The target is a helix-turn-helix domain protein from Bythopirellula.

Target sequence: MDIYSEDRITLNQLAKECSRNPSTIWRWHLNGVRGVKLETYVEGGCRFTSRQAHRRFQQRCTDAANGTSPQPKTSIQRERDIQRAEAELAEMGL

Starting binder sequence: SNEDYDETIDFIMEAARETAKARKEGYLSKKLKKIAKKLKRAGKRVLRLIRENPDDPKLAKELKKEMDKIALEFYQGLSEAKDKYAERKRRNQ

Backbone model:
């Protein structure tokens, strides 16, 4: 069964149901989490997902997490990430 | 919390990379560019504040709230720009 025949939901409505900021759901669609993207589609100029697609996304994220050992960031790692973010902002070409 | 800071930093880094990619690949629209400039200004200030205040949960929530507003604009704009680019590419075949 393809996503077009599943239970339709908007990204903003999904955010409400998950108690997440809408930006997080849009990020899941565009870039994903650990290589896992939320499946979406466009119809009539609006972007949708499905309840089933959300469940597939959750399962795949869980599977990806079980394949890695998440570690808390140290203060050293955070400083490296800040420096990297500063470099990326400088390199935007604006 | 510390998680709020790390999520904020990750967003800034990711959005900057996506902006550079959009520019290089030809889908950086006027609208998305405007949002990206706003991101650059706010992101630079936010990163400095995080560095200067490494253990401040109230500030972490405030900065994340500010950046979440920009993030919504950015990711919606990015999605729209990529959709329009894909449509143009199909029309030119």
């Amino acid at each position: 069964m393809d996503i077009y025949s599943e239970d339709r939901i908007t990204l903003n409505q999904l955010a409400k149901e998950c108690s997440r900021n809408p930006s997080t759901i849009w990020r899941w669609h565009l870039n994903g989490v650990r290589g896992v993207k939320l499946e979406t589609y466009v119809e009539g100029g609006c972007r949708f997902t499905s309840r089933q697609a959300h469940r597939r996304f959750q399962q795949r994220c869980t599977d990806a997490a079980n394949g890695t050992s998440p570690q808390p960031k140290t203060s050293i790692q955070r400083e490296r990430d800040i420096q990297r973010a500063e470099a990326e902002l400088a390199e935007m070409g604006l | 919390s510390n998680e709020d800071y790390d999520e904020t930093i990750d967003f800034i880094m990711e959005a900057a990379r996506e902006t550079a990619k959009a520019r290089k690949e030809g889908y950086l629209s006027k609208k998305l560019k405007k949002i990206a400039k706003k991101l650059k200004r706010a992101g630079k200030r936010v990163l400095r504040l995080i560095r200067e205040n490494p253990d401040d949960p109230k500030l972490a929530k405030e900065l994340k709230k500010e950046m979440d507003k920009i993030a919504l604009e950015f990711y919606q704009g990015l999605s729209e720009a990529k959709d329009k680019y894909a449509e143009r590419k199909r029309r030119n075949q």

Every structure and binding effect described here is computed rather than measured.

Is it true that Lys82Ile, in the binder's third helix, would leave predicted binding unaffected?

Result: Yes, essentially unaffected. Lysine and isoleucine both only graze target Leu30, so the position appears to contribute little. The parent sequence, meaning the best design so far and the basis of each trial, remains the starting binder.

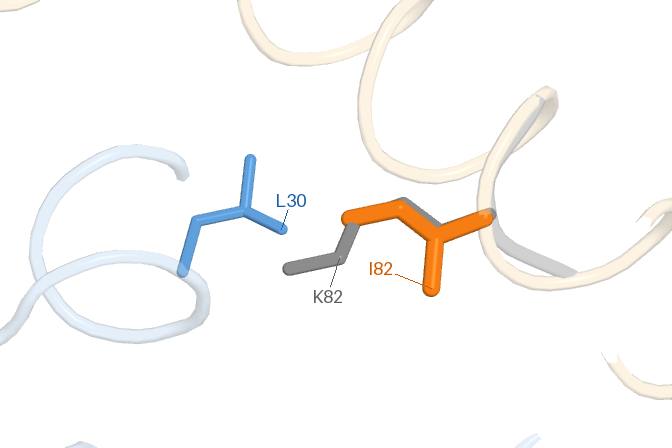
Lys82Ile beside target Leu30, with the old side chain in gray, the new one in orange and the target in blue. Each close-up shows one of several predicted models, with close polar atoms joined by dashes; the text counts only contacts that most of the models share.

Will the target be bound less tightly in the model after Leu78Phe, in the third helix?

Result: No, about equally tightly. The leucine rests against target Leu30, whereas the bulkier ring hardly meets it. Binder Leu72 gains contact with target Trp26 while some packing at the target's C-terminus goes, and these changes may offset each other. The parent sequence stays.

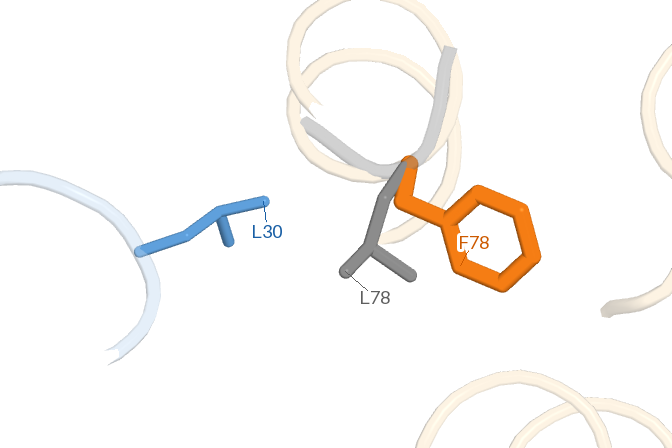
Leu78Phe next to target Leu30.

What would you expect Lys40Glu, in the second helix, to do to the strength of binding, if anything?

Result: Probably nothing. The lysine lies against target Leu89 and Met92, and glutamate keeps only the Met92 contact. A positive charge here seems dispensable in this parent sequence, which is retained.

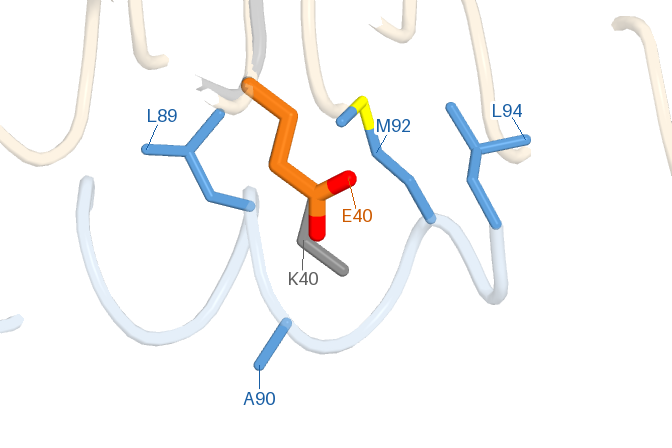
Lys40Glu with target Leu89, Ala90, Met92 and Leu94.

Does Tyr75Lys, in the third helix, compromise predicted recognition of the target?

Result: No, recognition is about the same. The tyrosine covers target Trp26, Arg27 and Leu30, while lysine finds no lasting partner, and binder Glu14 loses its polar links to target Arg27 and Asn31. The contacts do not explain why these losses are tolerated. The substitution is not kept.

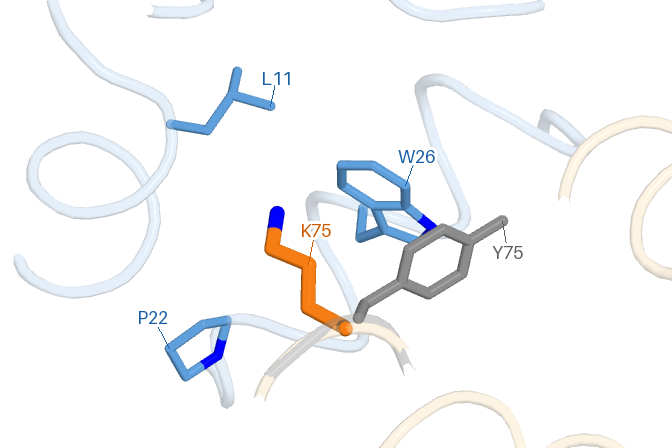
Tyr75Lys with target Leu11, Pro22 and Trp26, the old binder superimposed on the new pose.

Is it true that Glu14Asn, in the first helix, would leave modelled binding unchanged?

Result: Yes, essentially unchanged. Glutamate forms a salt bridge with target Arg27 and a hydrogen bond to target Asn31, whereas the shorter, neutral asparagine only brushes Asn31. Those bonds may do little more than repay the cost of shedding water. Glu14 stays.

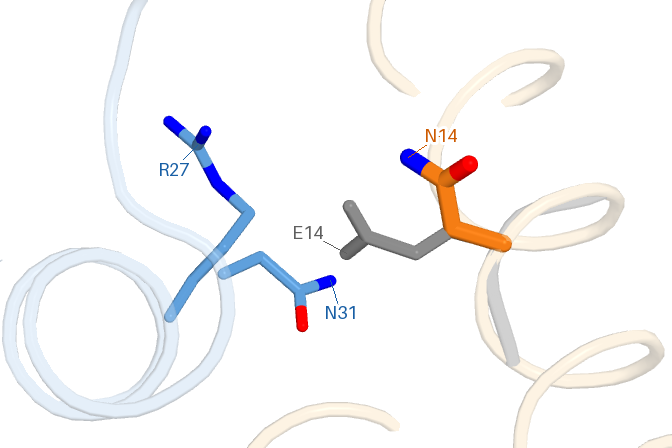
Glu14Asn with target Arg27 and Asn31.

Is the target predicted to be bound less tightly after Leu28Phe in a loop, together with Leu72Ile and Ser79Val in the third helix?

Result: Yes, less tightly. Binder Phe28 makes fuller contact with target Leu94, and Ile72 keeps the leucine's contacts with target Pro22 and Ser23. Valine, lacking serine's hydroxyl, touches target His29 and Arg47 but gives up the hydrogen bonds to both. That loss is a plausible cause, though this trial does not isolate it. None of the three is kept.

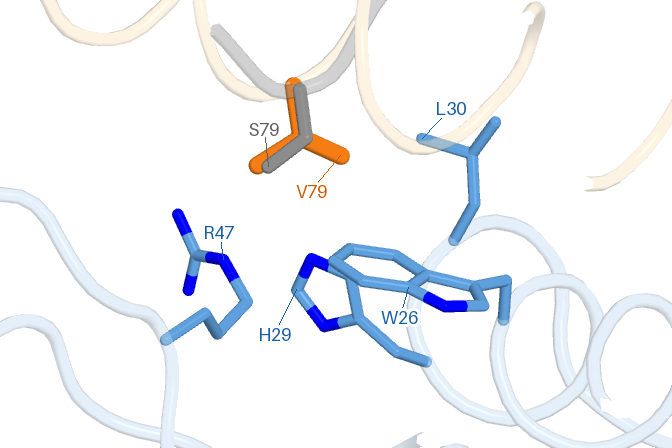
Ser79Val among target Trp26, His29, Leu30 and Arg47.

What would you expect Tyr5Ile, Leu47Arg and Gln76Val, one in each helix, to do to binding strength?

Result: Probably weaken it. Binder Ile5 loses most of the tyrosine's contact with target Arg78. At binder position 47, leucine sits against target Ile82, Ala85 and Glu86; arginine leaves Ala85 and forms salt bridges with target Glu79 and Glu86. Binder Val76 still meets target Trp26. The new charge pairs may not make up for lost nonpolar packing, but no single substitution can be blamed. The parent sequence stands.

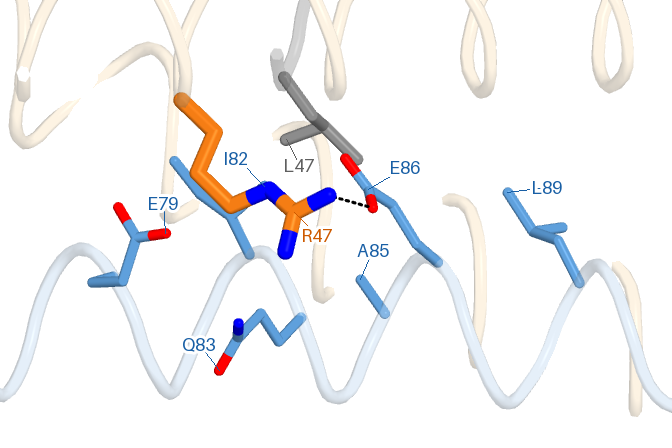
Leu47Arg with target Glu79, Ile82, Gln83, Ala85, Glu86 and Leu89.

Does Ala16Glu, in the first helix, compromise modelled recognition of the target?

Result: No, recognition is essentially unaffected. Alanine nestles against target Glu88, Leu89 and Met92. Glutamate retains only Glu88, bringing like charges together. New contacts elsewhere, including a hydrogen bond from binder Lys40 to the backbone of target Leu89, may compensate. Ala16 stays.

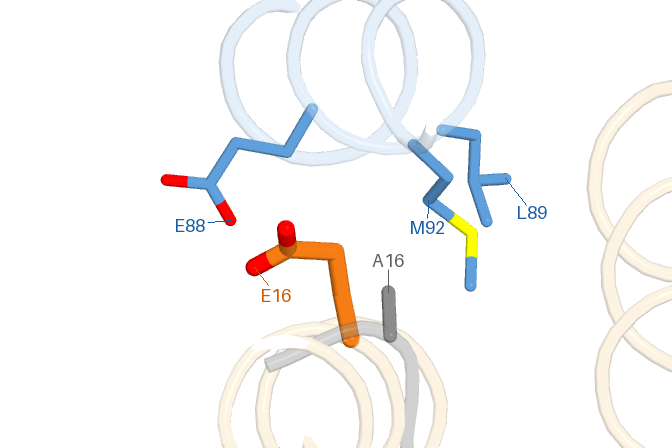
Ala16Glu facing target Glu88, Leu89 and Met92.

Is it true that Leu78Ile, in the third helix, would make no difference to predicted binding?

Result: Yes, essentially none. Both isomers lie against target Leu30. Taken with the phenylalanine trial, this suggests that the position accepts several hydrophobic shapes. The parent sequence keeps leucine.

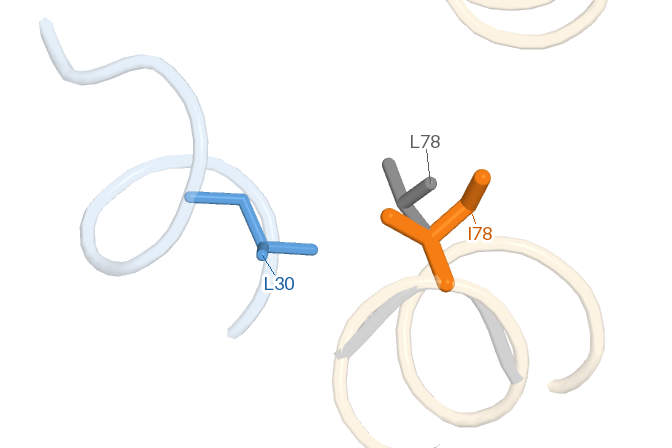
Leu78Ile beside target Leu30.

Will the target be held less tightly in the model after Gln76Met, in the third helix?

Result: No, more tightly. Both side chains contact target Trp26, and no new partner appears. The likely reason is that methionine's flexible, nonpolar thioether suits the indole ring better than a polar amide does. Gln76Met enters the parent sequence.

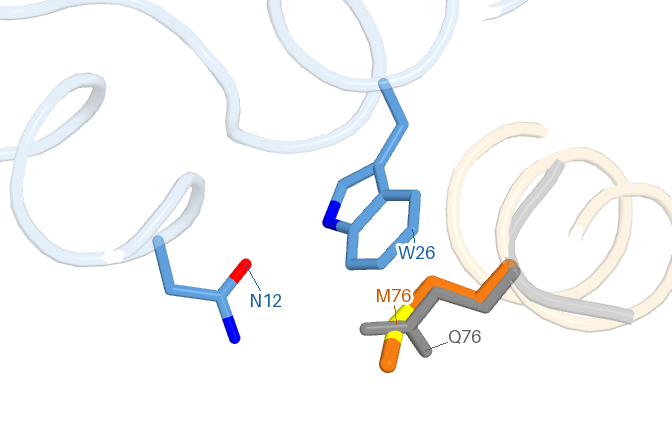
Gln76Met with target Asn12 and Trp26.

What effect, if any, would you expect Ile50Val, in the second helix, to have on binding strength?

Result: Probably none. Either residue only skims target Arg78 and Ile82, so trimming one carbon presumably removes little from the interface. Ile50 is retained.

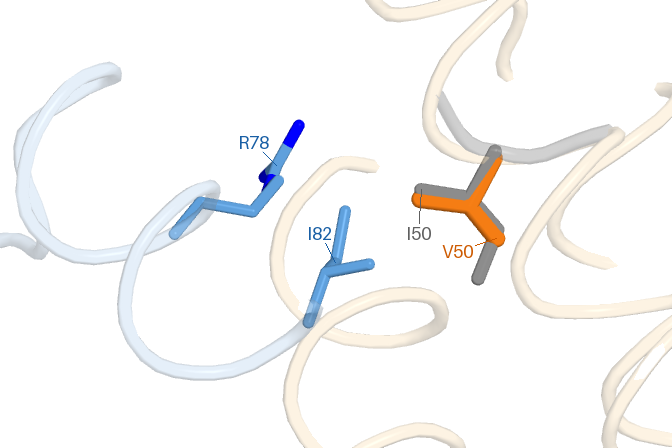
Ile50Val near target Arg78 and Ile82.

Does Glu14Arg, in the first helix, compromise computed recognition of the target?

Result: Yes, recognition is compromised. Arginine loses the glutamate's bonds to target Arg27 and Asn31 and settles on no replacement. The salt bridge between binder Asp10 and target Lys73 also goes. Since asparagine is tolerated here, the likelier problem is placing a long, positive side chain near target Arg27. Glu14 stays.

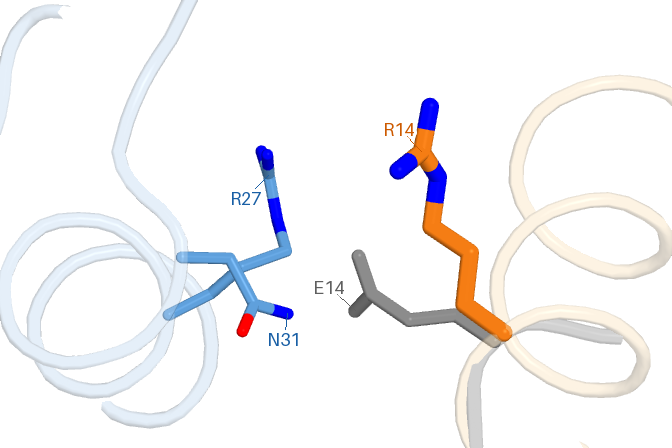
Glu14Arg with target Arg27 and Asn31.

Is it true that the loop substitution Leu28Phe, on its own, would leave predicted binding unaffected?

Result: Yes, essentially unaffected. Leucine scarcely reaches target Leu94, and this time phenylalanine has no stable contact. This points to Leu72Ile, Ser79Val or the combination as the source of the earlier decline. The parent sequence is unchanged.

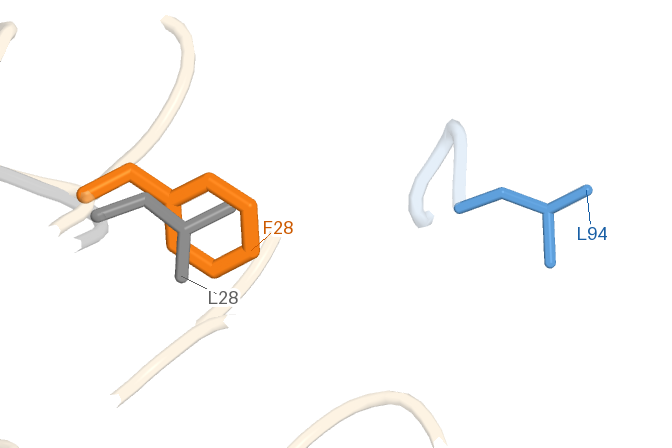
Leu28Phe and target Leu94.

Is the target expected to be bound less tightly after Glu18Phe, in the first helix?

Result: No, more tightly. Glutamate makes only glancing contact with target Asn31, whereas the phenyl ring settles against it. Binder Leu72 also picks up target Trp26. A broad, flat ring probably covers surface that the carboxylate leaves open. Glu18Phe joins Gln76Met in the parent sequence.

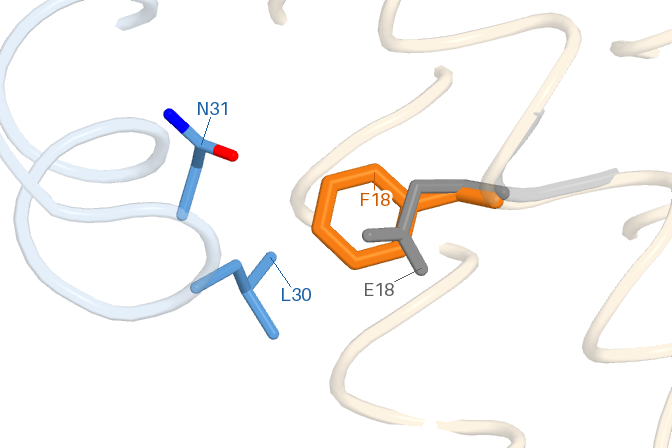
Glu18Phe beside target Leu30 and Asn31.

What would you expect Ala16Phe, in the first helix, to do to the strength of binding?

Result: Probably nothing. The ring keeps target Glu88 and Met92 as neighbours and exchanges Leu89 for Glu91, while binder Arg17 loses its salt bridge to target Glu88. The added bulk seems to trade one interaction for another, and alanine stays.

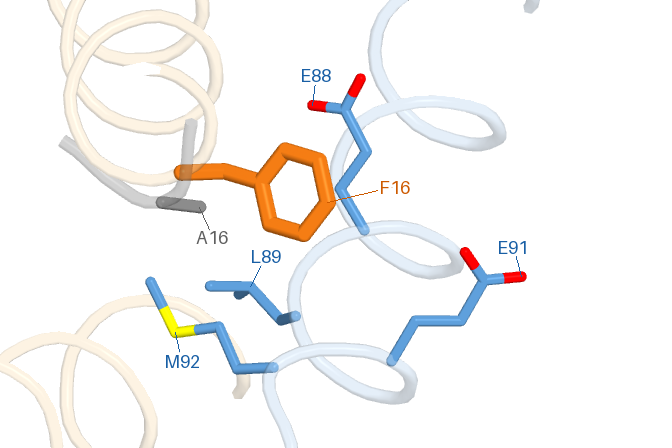
Ala16Phe with target Glu88, Leu89, Glu91 and Met92.

Does Phe18Leu, in the first helix, compromise predicted recognition of the target?

Result: Yes, recognition suffers. Leucine, like the original glutamate, hardly reaches target Asn31. Hydrophobic character alone thus appears insufficient, and the ring's size or flatness probably matters. Phe18 is retained.

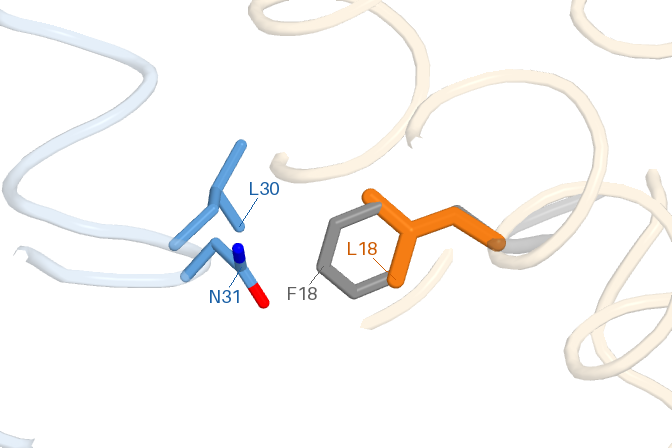
Phe18Leu beside target Leu30 and Asn31.

Is it true that Ile9Val and Ala20Lys in the first helix, with Leu39Met in the second, would leave modelled binding unaffected?

Result: No, binding is predicted to rise. Binder Val9 keeps target Asp81 and Ile82 but lets go of Arg78. Binder Lys20 forms a salt bridge with target Glu91, which alanine cannot do, and Met39 reaches target Leu89 and Met92, where leucine only grazes the latter. Binder Lys40 also gains hydrogen bonds to the backbone of target Leu89 and Leu94. Closer engagement of the target's C-terminal end may explain the gain, but the credit cannot be divided. All three enter the parent sequence.

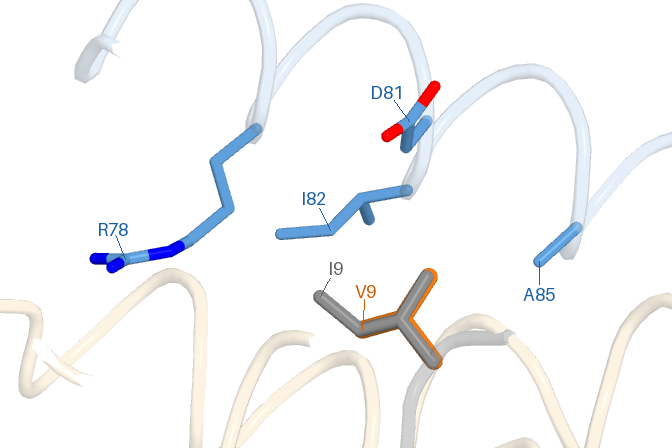
Ile9Val with target Arg78, Asp81, Ile82 and Ala85.

Will the target be bound less tightly in the model after Lys40Leu, in the second helix?

Result: Yes, far less tightly. Leucine still touches target Leu89, but loses Met92 and cannot donate the hydrogen bonds to the backbone of Leu89 and Leu94. Contacts shift along the binder's first helix too. The earlier tolerance of glutamate here comes from a parent sequence without those bonds, so lysine may matter most once they form, or the site may simply prefer a polar residue. Lys40 stays.

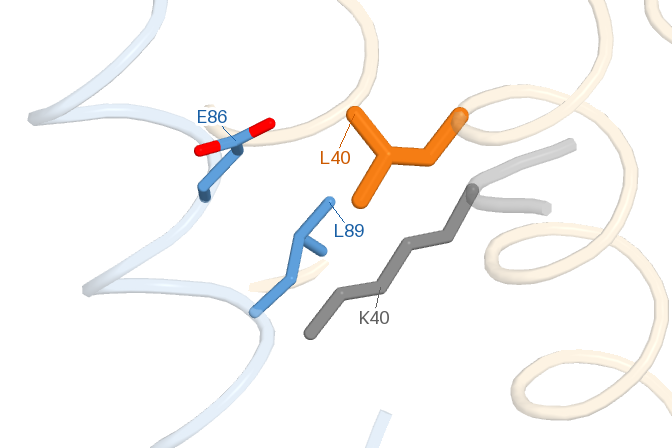
Lys40Leu with target Glu86 and Leu89, the old binder superimposed on the new pose.

Do Ala71Met, Leu72Phe and Lys82Gln, all in the third helix, compromise predicted recognition of the target?

Result: Yes, recognition is compromised. Binder positions 71 and 82 remain at the fringes of target Ser23 and Leu30, respectively. Binder Phe72 keeps the leucine's contacts with target Pro22, Ser23 and Trp26 and adds Asn12, while binder Asp68 gains a hydrogen bond to target Ser23. These added contacts do not account for the decline, and the three effects cannot be separated. None of the substitutions is kept.

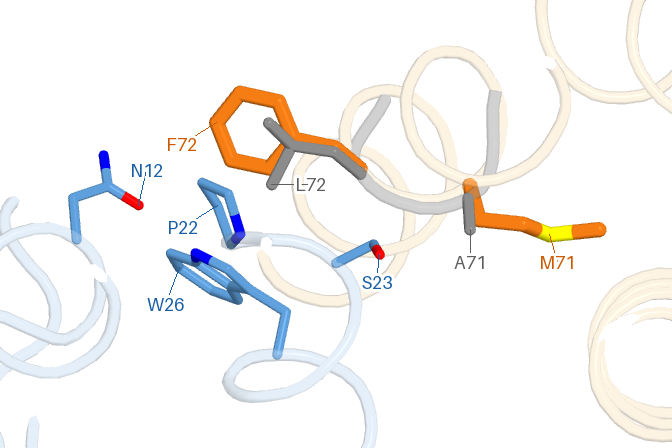
Leu72Phe and Ala71Met with target Asn12, Pro22, Ser23 and Trp26.

The best design overall carries Ile9Val, Glu18Phe, Ala20Lys, Leu39Met and Gln76Met, and is predicted to bind far better than the starting binder.

Final sequence: SNEDYDETVDFIMEAARFTKKARKEGYLSKKLKKIAKKMKRAGKRVLRLIRENPDDPKLAKELKKEMDKIALEFYMGLSEAKDKYAERKRRNQ

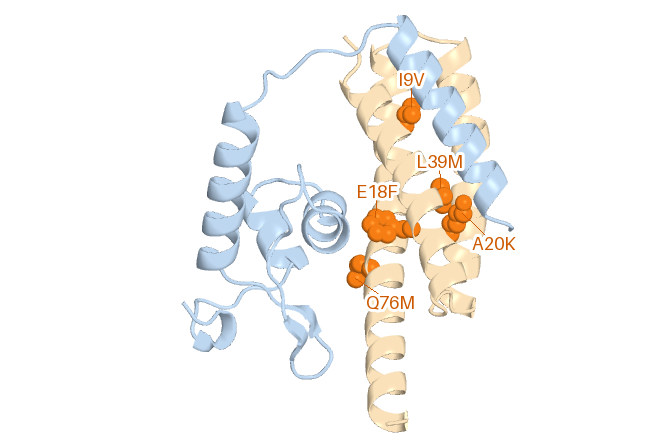
The whole final complex, with the target in pale blue, the binder in pale orange and the side chains that differ from the start as orange spheres.

What does this target want from a binder?

Around target Trp26 to Asn31, the predictions favor methionine at binder position 76, against Trp26, and phenylalanine at 18, against Asn31. Each improves the design on its own. Along the target's C-terminal helix and tail, they favor binder Lys40 bonded to the backbone, and the combination of Val9, Lys20 and Met39, which offers a positive charge to target Glu91 and a flexible nonpolar chain to target Leu89 and Met92. Grouped trials give weaker support for keeping binder Tyr5, Leu47 and Leu72 for packing, and Ser79 for its hydrogen bonds to target His29 and Arg47.

The predictions disfavor arginine at binder position 14, leucine at 18 and, most strongly, leucine at 40. The single substitutions tried at binder positions 16, 28, 50, 75, 78 and 82 make little difference, even though some of these sit well within the modelled interface.